Engineer: The target is a putative pre-16S rRNA nuclease from Rhizobium leguminosarum bv. trifolii, possibly just one domain of it.

Target sequence: MTVLTIEEMAETLAPRQAIAGLDLGTKTIGLSMSDLGRRFATPRPVIRRVKFTIDAQALMDFATAEKVAGFVIGLPMNMDGSAGPRVQATRAFVRNMEQKTALPFVYWDERLSTVAAERTLLEMDVSRAKRAERIDSAAASFILQGALDRLSLLARSDGDEFS

The starting design is a 74-residue minibinder: QKLSAAERKRREELKEELEYLKRVKKEATEQLGELLKEKKAGDPSVSILEIRFQITKLPRIKKEYAIAAAKLNQ

This is the structural model for those sequences.
């Protein structure tokens, strides 16, 4: 079982381990990477999707090269809280990845950030392929940064009551 | 004075973190500057989402710096 809550992932991570953010699209996987202190997300070049086995290998190659200790993947819930086909596709992707890696996954509800609204507005414009990839990597960075902010709060709350 | 070896190491690690945060601030400022320059030049590949992401990074860095600085003063 590799799907964790963010609280569970916080308990498994050692100091100076970095995690990656994923934005699963139909044509690309947006990527981002944390620093070793898990404070800041930075966008990374997307994976261009072909089919699951090729996509999974590219993701695992990335994870090996960057020494990724776990993944945060956006869960694109509708604003009313319903789960649409994109959520179903995201859960299927993670289930298939469980066959390829023991690295943990955390779902991150995209409604917890502004990325869903901004992506919708920008996707309605006619755009160059380079702009679309930059949007996907920026979205992955917002997703990861939201999780990193939560991890920071969890670490800090242990000390707040004893000042 | 009477700082233990562990406390001396902790303080050194906090000082290194403060220097790291200065570098992260510099990099974020430079990246935001490049995006704004590209947008002013009319580059249609510039995403407002990228600009917003970099803008939100600066107050995060300030907050992390304040936390580390406070820990160093304990």
């Amino acid at each position: 079982m590799t799907v964790l809550t963010i609280e569970e992932m916080a308990e498994t991570l050692a100091p100076r381990q970095a995690i990656a953010g994923l934005d699963l699209g139909t044509k690309t996987i947006g990527l981002s990477m944390s620093d070793l202190g898990r404070r800041f997300a930075t966008p990374r070049p997307v994976i261009r999707r072909v089919k699951f086995t090729i996509d999974a290998q590219a993701l695992m190659d990335f994870a090996t090269a960057e020494k990724v200790a776990g993944f945060v993947i956006g869960l694109p819930m509708n604003m009313d809280g319903s789960a649409g086909p994109r959520v179903q596709a995201t859960r299927a992707f993670v289930r298939n990845m469980e066959q390829k890696t023991a690295l943990p996954f955390v779902y991150w509800d995209e409604r917890l950030s502004t990325v869903a609204a901004e992506r919708t507005l920008l996707e309605m414009d006619v755009s160059r392929a380079k702009r679309a990839e930059r949007i996907d990597s920026a979205a992955a960075s917002f997703i990861l940064q939201g999780a990193l902010d939560r991890l920071s709060l969890l670490a800090r709350s242990d000390g707040d009551e004893f000042s | 004075q009477k700082l233990s070896a562990a406390e001396r190491k902790r303080r050194e690690e906090l000082k290194e973190e403060l220097e790291y945060l200065k570098r992260v601030k510099k990099e974020a400022t430079e990246q935001l500057g490049e995006l704004l320059k590209e947008k002013k030049a009319g580059d249609p590949s510039v995403s407002i989402l990228e600009i917003r992401f970099q803008i939100t990074k600066l107050p995060r860095i300030k907050k992390e710096y304040a936390i580390a600085a406070a820990k160093l003063n304990q």

What is the site like?

Analyst: The binder's two helices and their connecting loop cover a mixed surface. The target offers aromatic rings at Phe40 and Phe142, with charged residues such as Asp35, Arg39, Glu118, Arg134 and Asp149 around them. All structures and effects here come from a prediction model, with no binding measured.

Engineer: With the starting design as the reference, what does F53M do?

Analyst: Computed binding goes down sharply. The binder's Phe53, in the second helix, rests against target Ala41, Ser141, Phe142 and Gln145. With methionine there is no reliable pose, so a flexible chain probably cannot replace the broad, rigid ring.

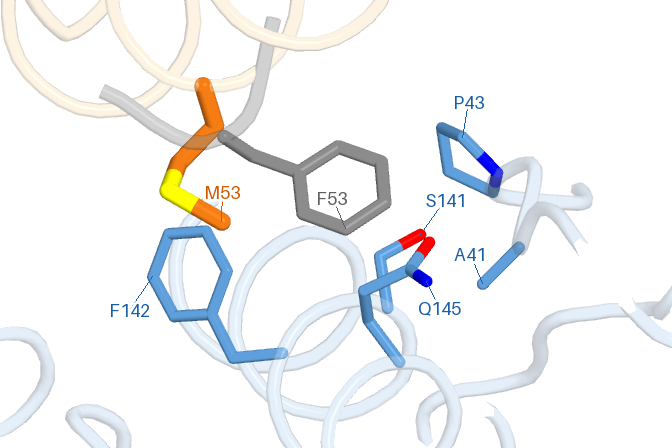
F53M, with the old side chain gray, the new one orange, and target residues, including Ser141, Phe142 and Gln145, blue. Dashes in these pictures mark polar contacts in a single prediction; the text goes by what most predictions agree on, which may be fewer bonds.

Engineer: And K57Y, one turn along?

Analyst: It ranks far worse. The binder's Lys57 lies against target Phe40 and hydrogen-bonds to the backbone of target Ala41. The mutant cannot be placed confidently, perhaps because a ring cannot reproduce lysine's slender reach and polar tip.

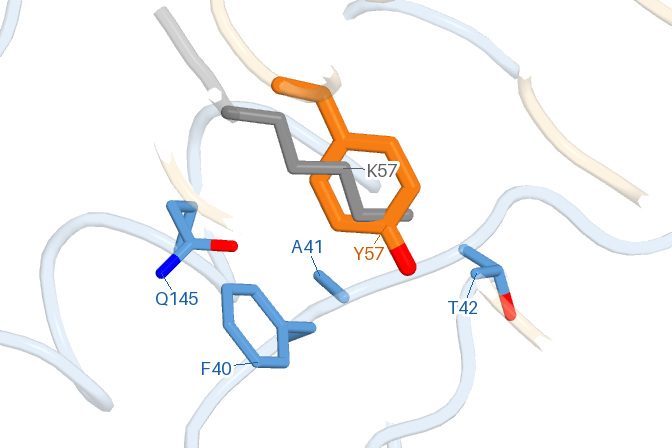
K57Y beside target Phe40, Ala41, Thr42 and Gln145.

Engineer: What about P44D with I67E?

Analyst: Predicted affinity decreases. In the binder's loop, Pro44 touches target Arg128 and makes a backbone hydrogen bond to target Arg131, while Ile67, late in the second helix, only grazes target Arg156. The pose becomes uncertain, and neither new acid can be singled out.

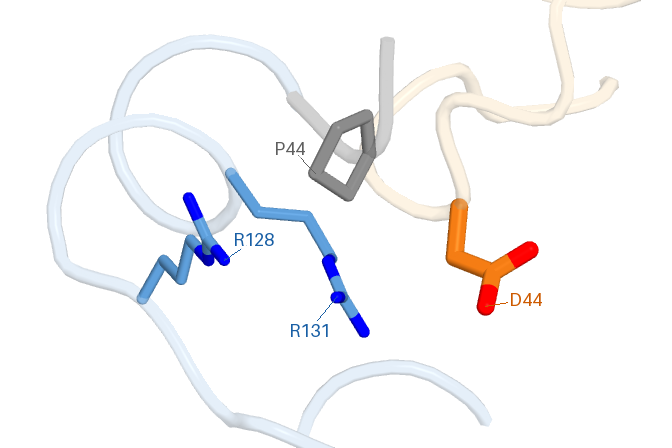
P44D with target Arg128 and Arg131.

Engineer: How does I67D fare alone?

Analyst: It is expected to reduce affinity. The binder's Asp67 finds no steady partner, and its distant Leu49 and Arg52 lose their contacts with target Glu118. Aspartate favors helices less than isoleucine does, which may unsettle the second helix.

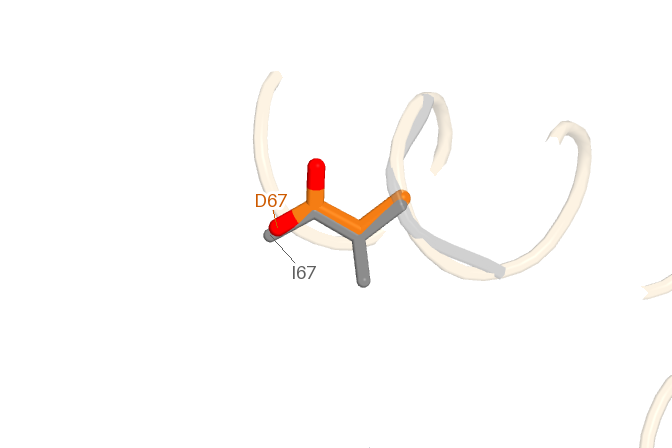
I67D, with the old binder overlaid on the new pose.

Engineer: What happens with P44L?

Analyst: Predicted binding is improved, and this mutant becomes the reference. Leucine gives up proline's contacts and makes no lasting ones itself. The pose shifts: the binder's Ser47 gains a hydrogen bond to target Asp136, while its Glu38 and Glu50 lose their salt bridges to target Arg134. Removing proline may let the loop settle differently, though the contacts alone don't explain the gain.

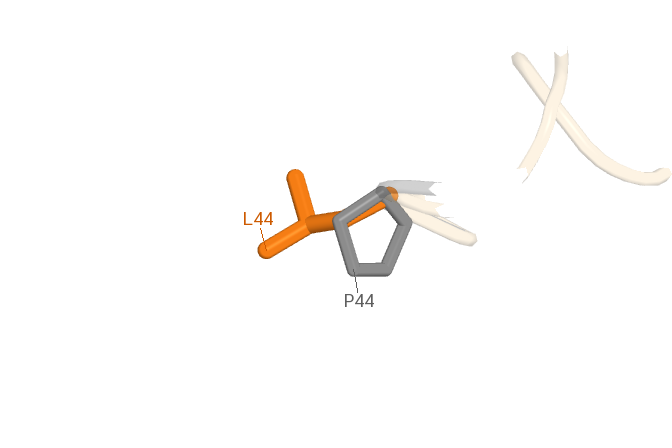
P44L, with the old binder superimposed on the new pose.

Engineer: On that background, R52Q with E64D?

Analyst: Computed binding goes down a long way, with no dependable pose. Both sit in the binder's second helix. Its Arg52 only brushes target Phe142, whereas its Glu64 pairs with target Arg39 and leans on target Phe40. Position 64 has more to lose, but this pair cannot separate the effects.

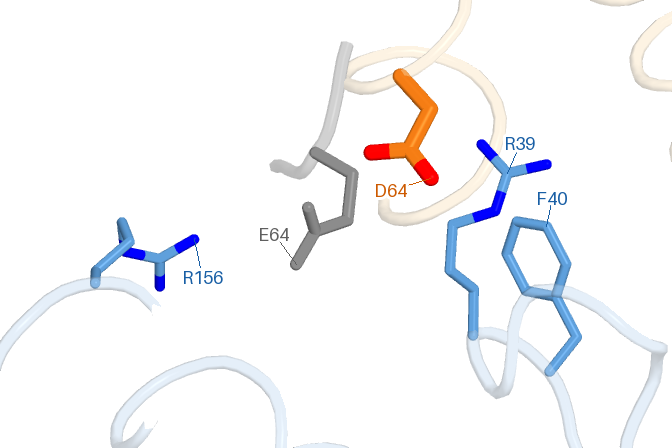
E64D near target Arg39, Phe40 and Arg156.

Engineer: How about L49F and E50P?

Analyst: The mutant ranks much worse and has no trustworthy placement. Early in the second helix, the binder's Leu49 nestles against target Ala138 and Phe142, while its Glu50 makes only glancing contacts. The larger ring could crowd the site, or proline could distort the helix.

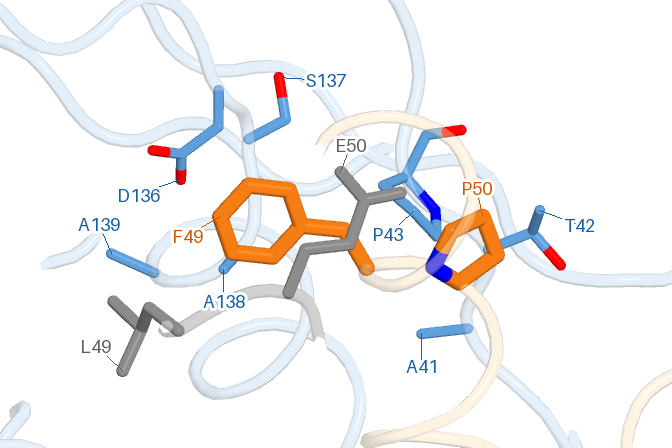
L49F and E50P overlaid on the earlier pose, near target Pro43, Asp136 and Ala138.

Engineer: What do R52K and F53L do together?

Analyst: Predicted affinity decreases greatly. The binder's Lys52 gains a salt bridge to target Glu118, and its Leu53 keeps target Ser141 and Phe142 while trading Ala41 for Pro43. But the pose moves, and the binder's Lys57 leaves target Phe40 and Thr42. Given the methionine result, losing the ring is the likelier cause.

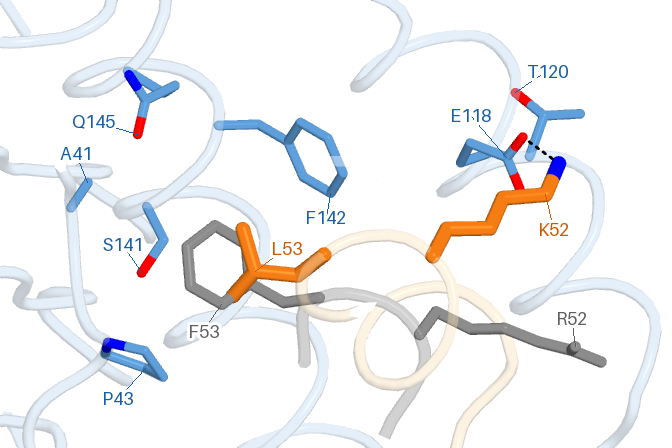
F53L and R52K among target residues including Pro43, Glu118, Ser141 and Phe142.

Engineer: And L49V with Q54V?

Analyst: Predicted binding is strongly reduced. The binder's Val49 touches target Leu122 and Phe142, where leucine touched Ala138 and Phe142. Its Val54, in the same helix, loses glutamine's faint contact with target Pro43. The binder shifts and its Lys57 loses the hydrogen bond to target Ala41. That may matter, but neither valine is isolated.

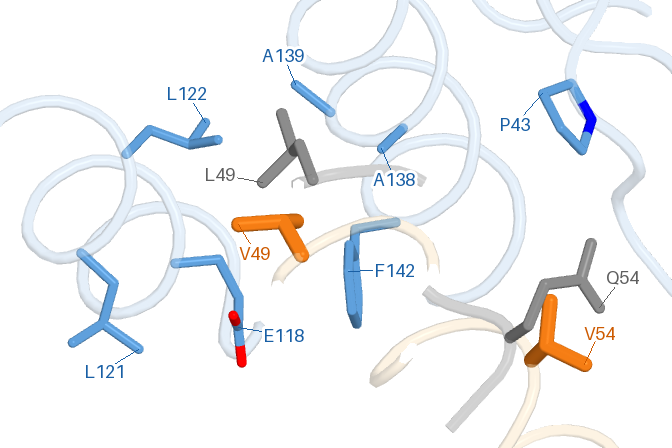
L49V and Q54V with target residues including Pro43, Leu122, Ala138 and Phe142.

Engineer: What does E64D do by itself?

Analyst: It ranks far worse, with no convincing pose, so it is enough to account for the earlier result with R52Q. Aspartate keeps the charge but has less nonpolar stem to lay against target Phe40. It may bring that charge too close to the ring, and may also weaken the helix.

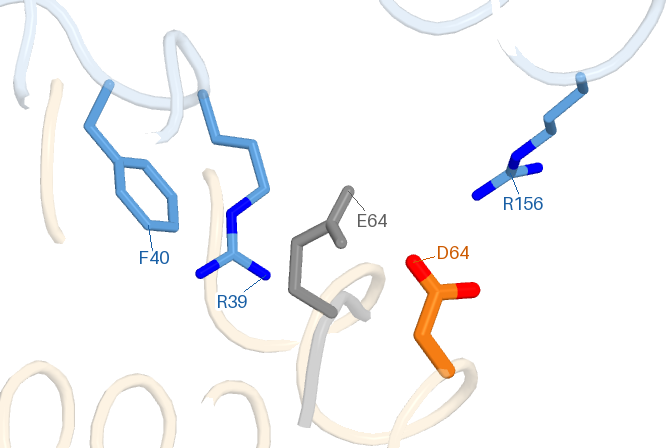
E64D laid onto the earlier pose, with target Arg39, Phe40 and Arg156.

Engineer: What about Y20D with L49V?

Analyst: Predicted affinity increases, making this the new reference. In the first helix, the binder's Tyr20 touched target Asp35 and Phe40. Its replacement, Asp20, rests on target Leu36 and hydrogen-bonds to that backbone, despite the like charge of target Asp35 nearby. The binder's Val49 now meets target Glu118, Leu121 and Phe142.

The pose shifts too, bringing the binder's Glu16 to target Arg16 and its Glu27 to target Thr42. Since L49V also appeared in a poor mutant, its effect probably depends on context, and neither mutation earns sole credit.

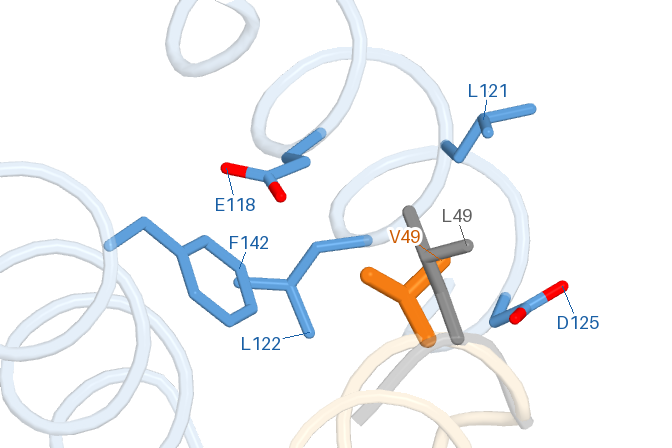
L49V near target Glu118, Leu121 and Phe142, with the old binder overlaid on the new pose.

Engineer: From there, D20I and L44Y?

Analyst: Computed binding goes down steeply, and the pose is unresolved. Isoleucine's side chain cannot hydrogen-bond, so the binder's link from position 20 to target Leu36 is at risk. Tyrosine adds bulk to the loop, where the binder's Leu44 only skims target Asp125 and Val126. Either could be responsible.

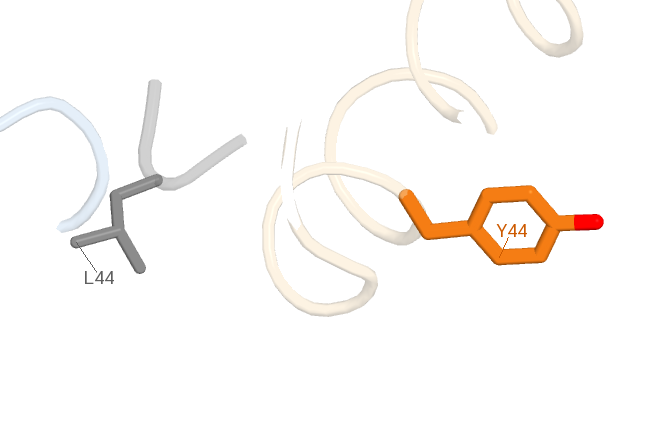
L44Y, with the mutant superimposed on the earlier pose.

Engineer: How does E38D with V49L compare?

Analyst: It is expected to reduce affinity substantially, and no clear pose emerges. The binder's Glu38, late in the first helix, pairs with target Arg134 again in this reference, and the mutation shortens it. Leucine fitted earlier poses at position 49, but might crowd target Leu121 and Phe142 in this one.

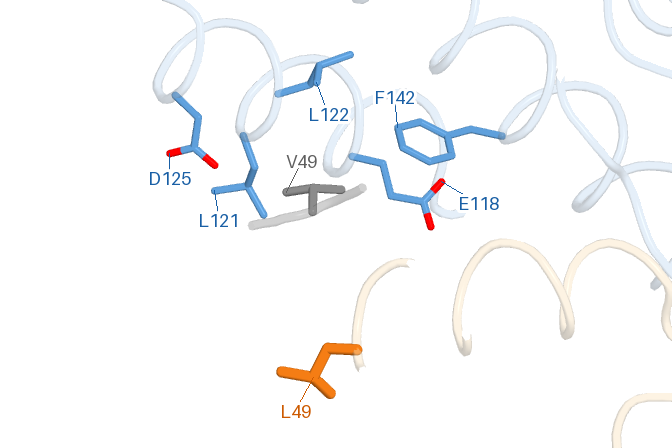
V49L overlaid on the earlier pose, near target Glu118, Leu121 and Phe142.

Engineer: And D20E with R60I?

Analyst: Predicted binding is greatly reduced. The binder's Glu20 preserves the hydrogen bond to target Leu36. In the second helix, Ile60 still touches target Phe40 but loses arginine's salt bridge to target Asp149, and the binder's Glu64 slips off that ring. The lost bridge is a plausible cause, though unproven.

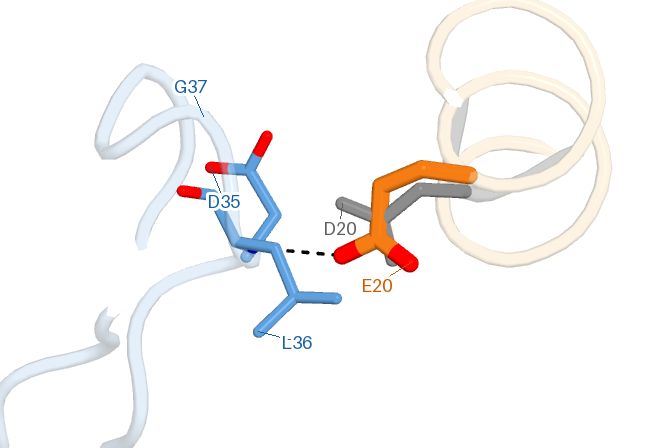
D20E beside target Asp35, Leu36 and Gly37.

Engineer: What do E16M and Q54L give?

Analyst: The mutant ranks worse. In the binder's first helix, Met16 still touches target Arg16 but cannot form glutamate's salt bridge. The binder's Leu54 loses the light touch on target Pro43. The charge pair looks like the greater loss, though both changed together.

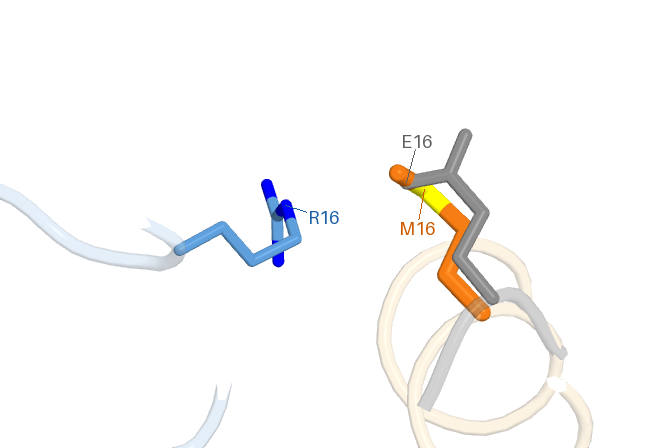
E16M next to target Arg16.

Engineer: What about K57F?

Analyst: Predicted affinity decreases markedly. The binder's Phe57 lies against target Phe40 and Thr42, but the hydrogen bond to target Ala41 disappears. The pose shifts, and the binder's Ser47 loses target Asp125. Together with tyrosine, this suggests that aromatic packing cannot replace lysine's polar tip.

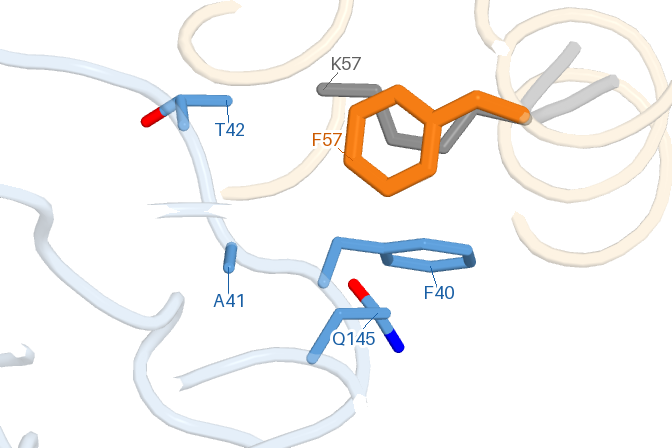
K57F with target Phe40, Ala41, Thr42 and Gln145.

Engineer: And E38I with S47Q?

Analyst: Computed binding goes down heavily, leaving the placement uncertain. Isoleucine cannot pair with target Arg134. In the loop, the binder's small Ser47 fits against target Leu122 and hydrogen-bonds to target Asp125, where glutamine may be too long. The two effects cannot be separated.

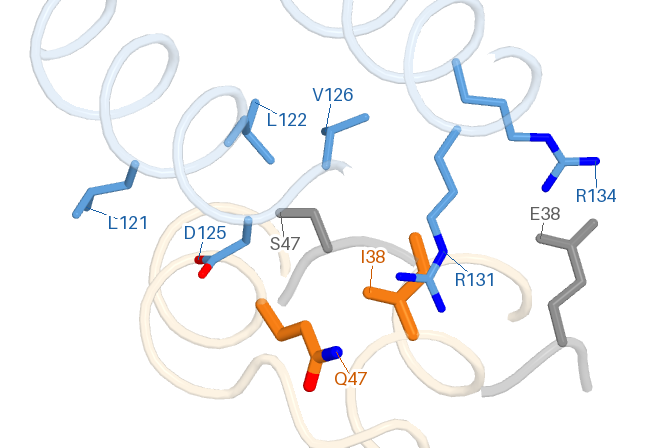
S47Q and E38I near target Leu122, Asp125 and Arg134.

Engineer: How does E38H do alone?

Analyst: Predicted binding is essentially unchanged, and the reference stays. The binder's His38 loses the salt bridge to target Arg134 and has no stable contact. That bridge therefore seems dispensable. This turns some suspicion toward V49L and S47Q in the earlier pairs, although aspartate or isoleucine at 38 could have costs of their own.

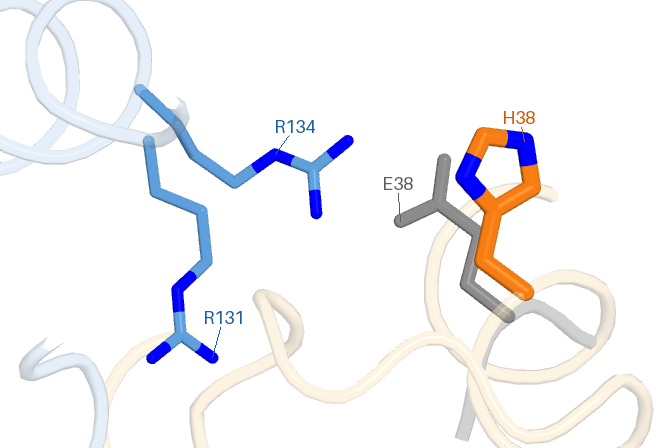
E38H with target Arg131 and Arg134.

Engineer: What about Q54V with E64V?

Analyst: The pair is expected to enhance affinity and becomes the reference. The binder's Val54 has no persistent contact, and its Val64 stays on target Phe40 while giving up the salt bridge to target Arg39. A nonpolar group may suit that ring, which would fit the poor aspartate result, but neither valine is isolated. The binder's Glu16 also loses its bridge to target Arg16, so these charge pairs appear optional here.

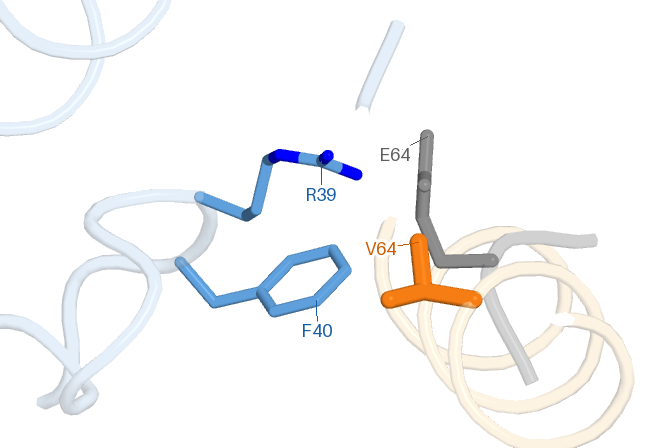
E64V beside target Arg39 and Phe40.

Engineer: Which design is best overall?

Analyst: That last mutant, carrying Y20D, P44L, L49V, Q54V and E64V. It ranks far better than the start, and its predicted interface is confident.

Its sequence: QKLSAAERKRREELKEELEDLKRVKKEATEQLGELLKEKKAGDLSVSIVEIRFVITKLPRIKKVYAIAAAKLNQ

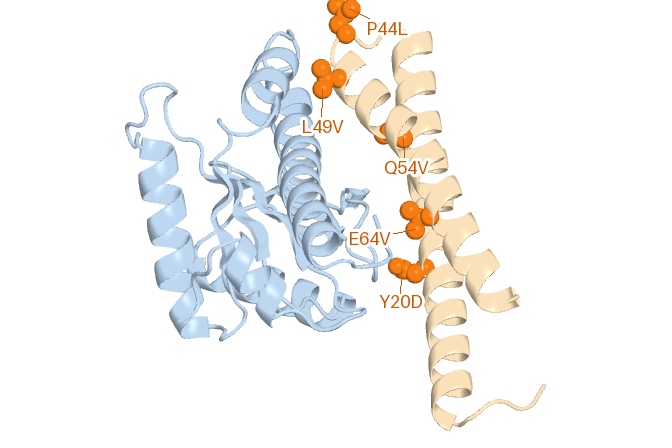
The final complex, with the target pale blue, the binder pale orange, and side chains that differ from the start as orange spheres.

Engineer: So what does this target want from a binder?

Analyst: The predictions favor covering two aromatic patches. Target Phe40 is surrounded by the binder's Leu21, Val24, Ile61 and Val64, plus the stems of Lys57 and Arg60. Target Phe142 takes the ring of the binder's Phe53 and a compact hydrophobic residue at 49, valine in the final pose.

Among the binder's polar contacts, the clearest preference is for Lys57, reaching the backbone of target Ala41. Paired mutations give weaker support to Arg60 facing target Asp149, a hydrogen-bonding residue at 20 beside target Leu36, and a small Ser47. In the loop, leucine is favored over proline at 44, while position 38 can do without its salt bridge.

The predictions argue against replacing the ring at 53 with an aliphatic chain, putting aromatics at 57, or using aspartate at 64 or 67. They also give little reason to chase salt bridges for their own sake, since the better-ranked mutants each give up at least one polar contact.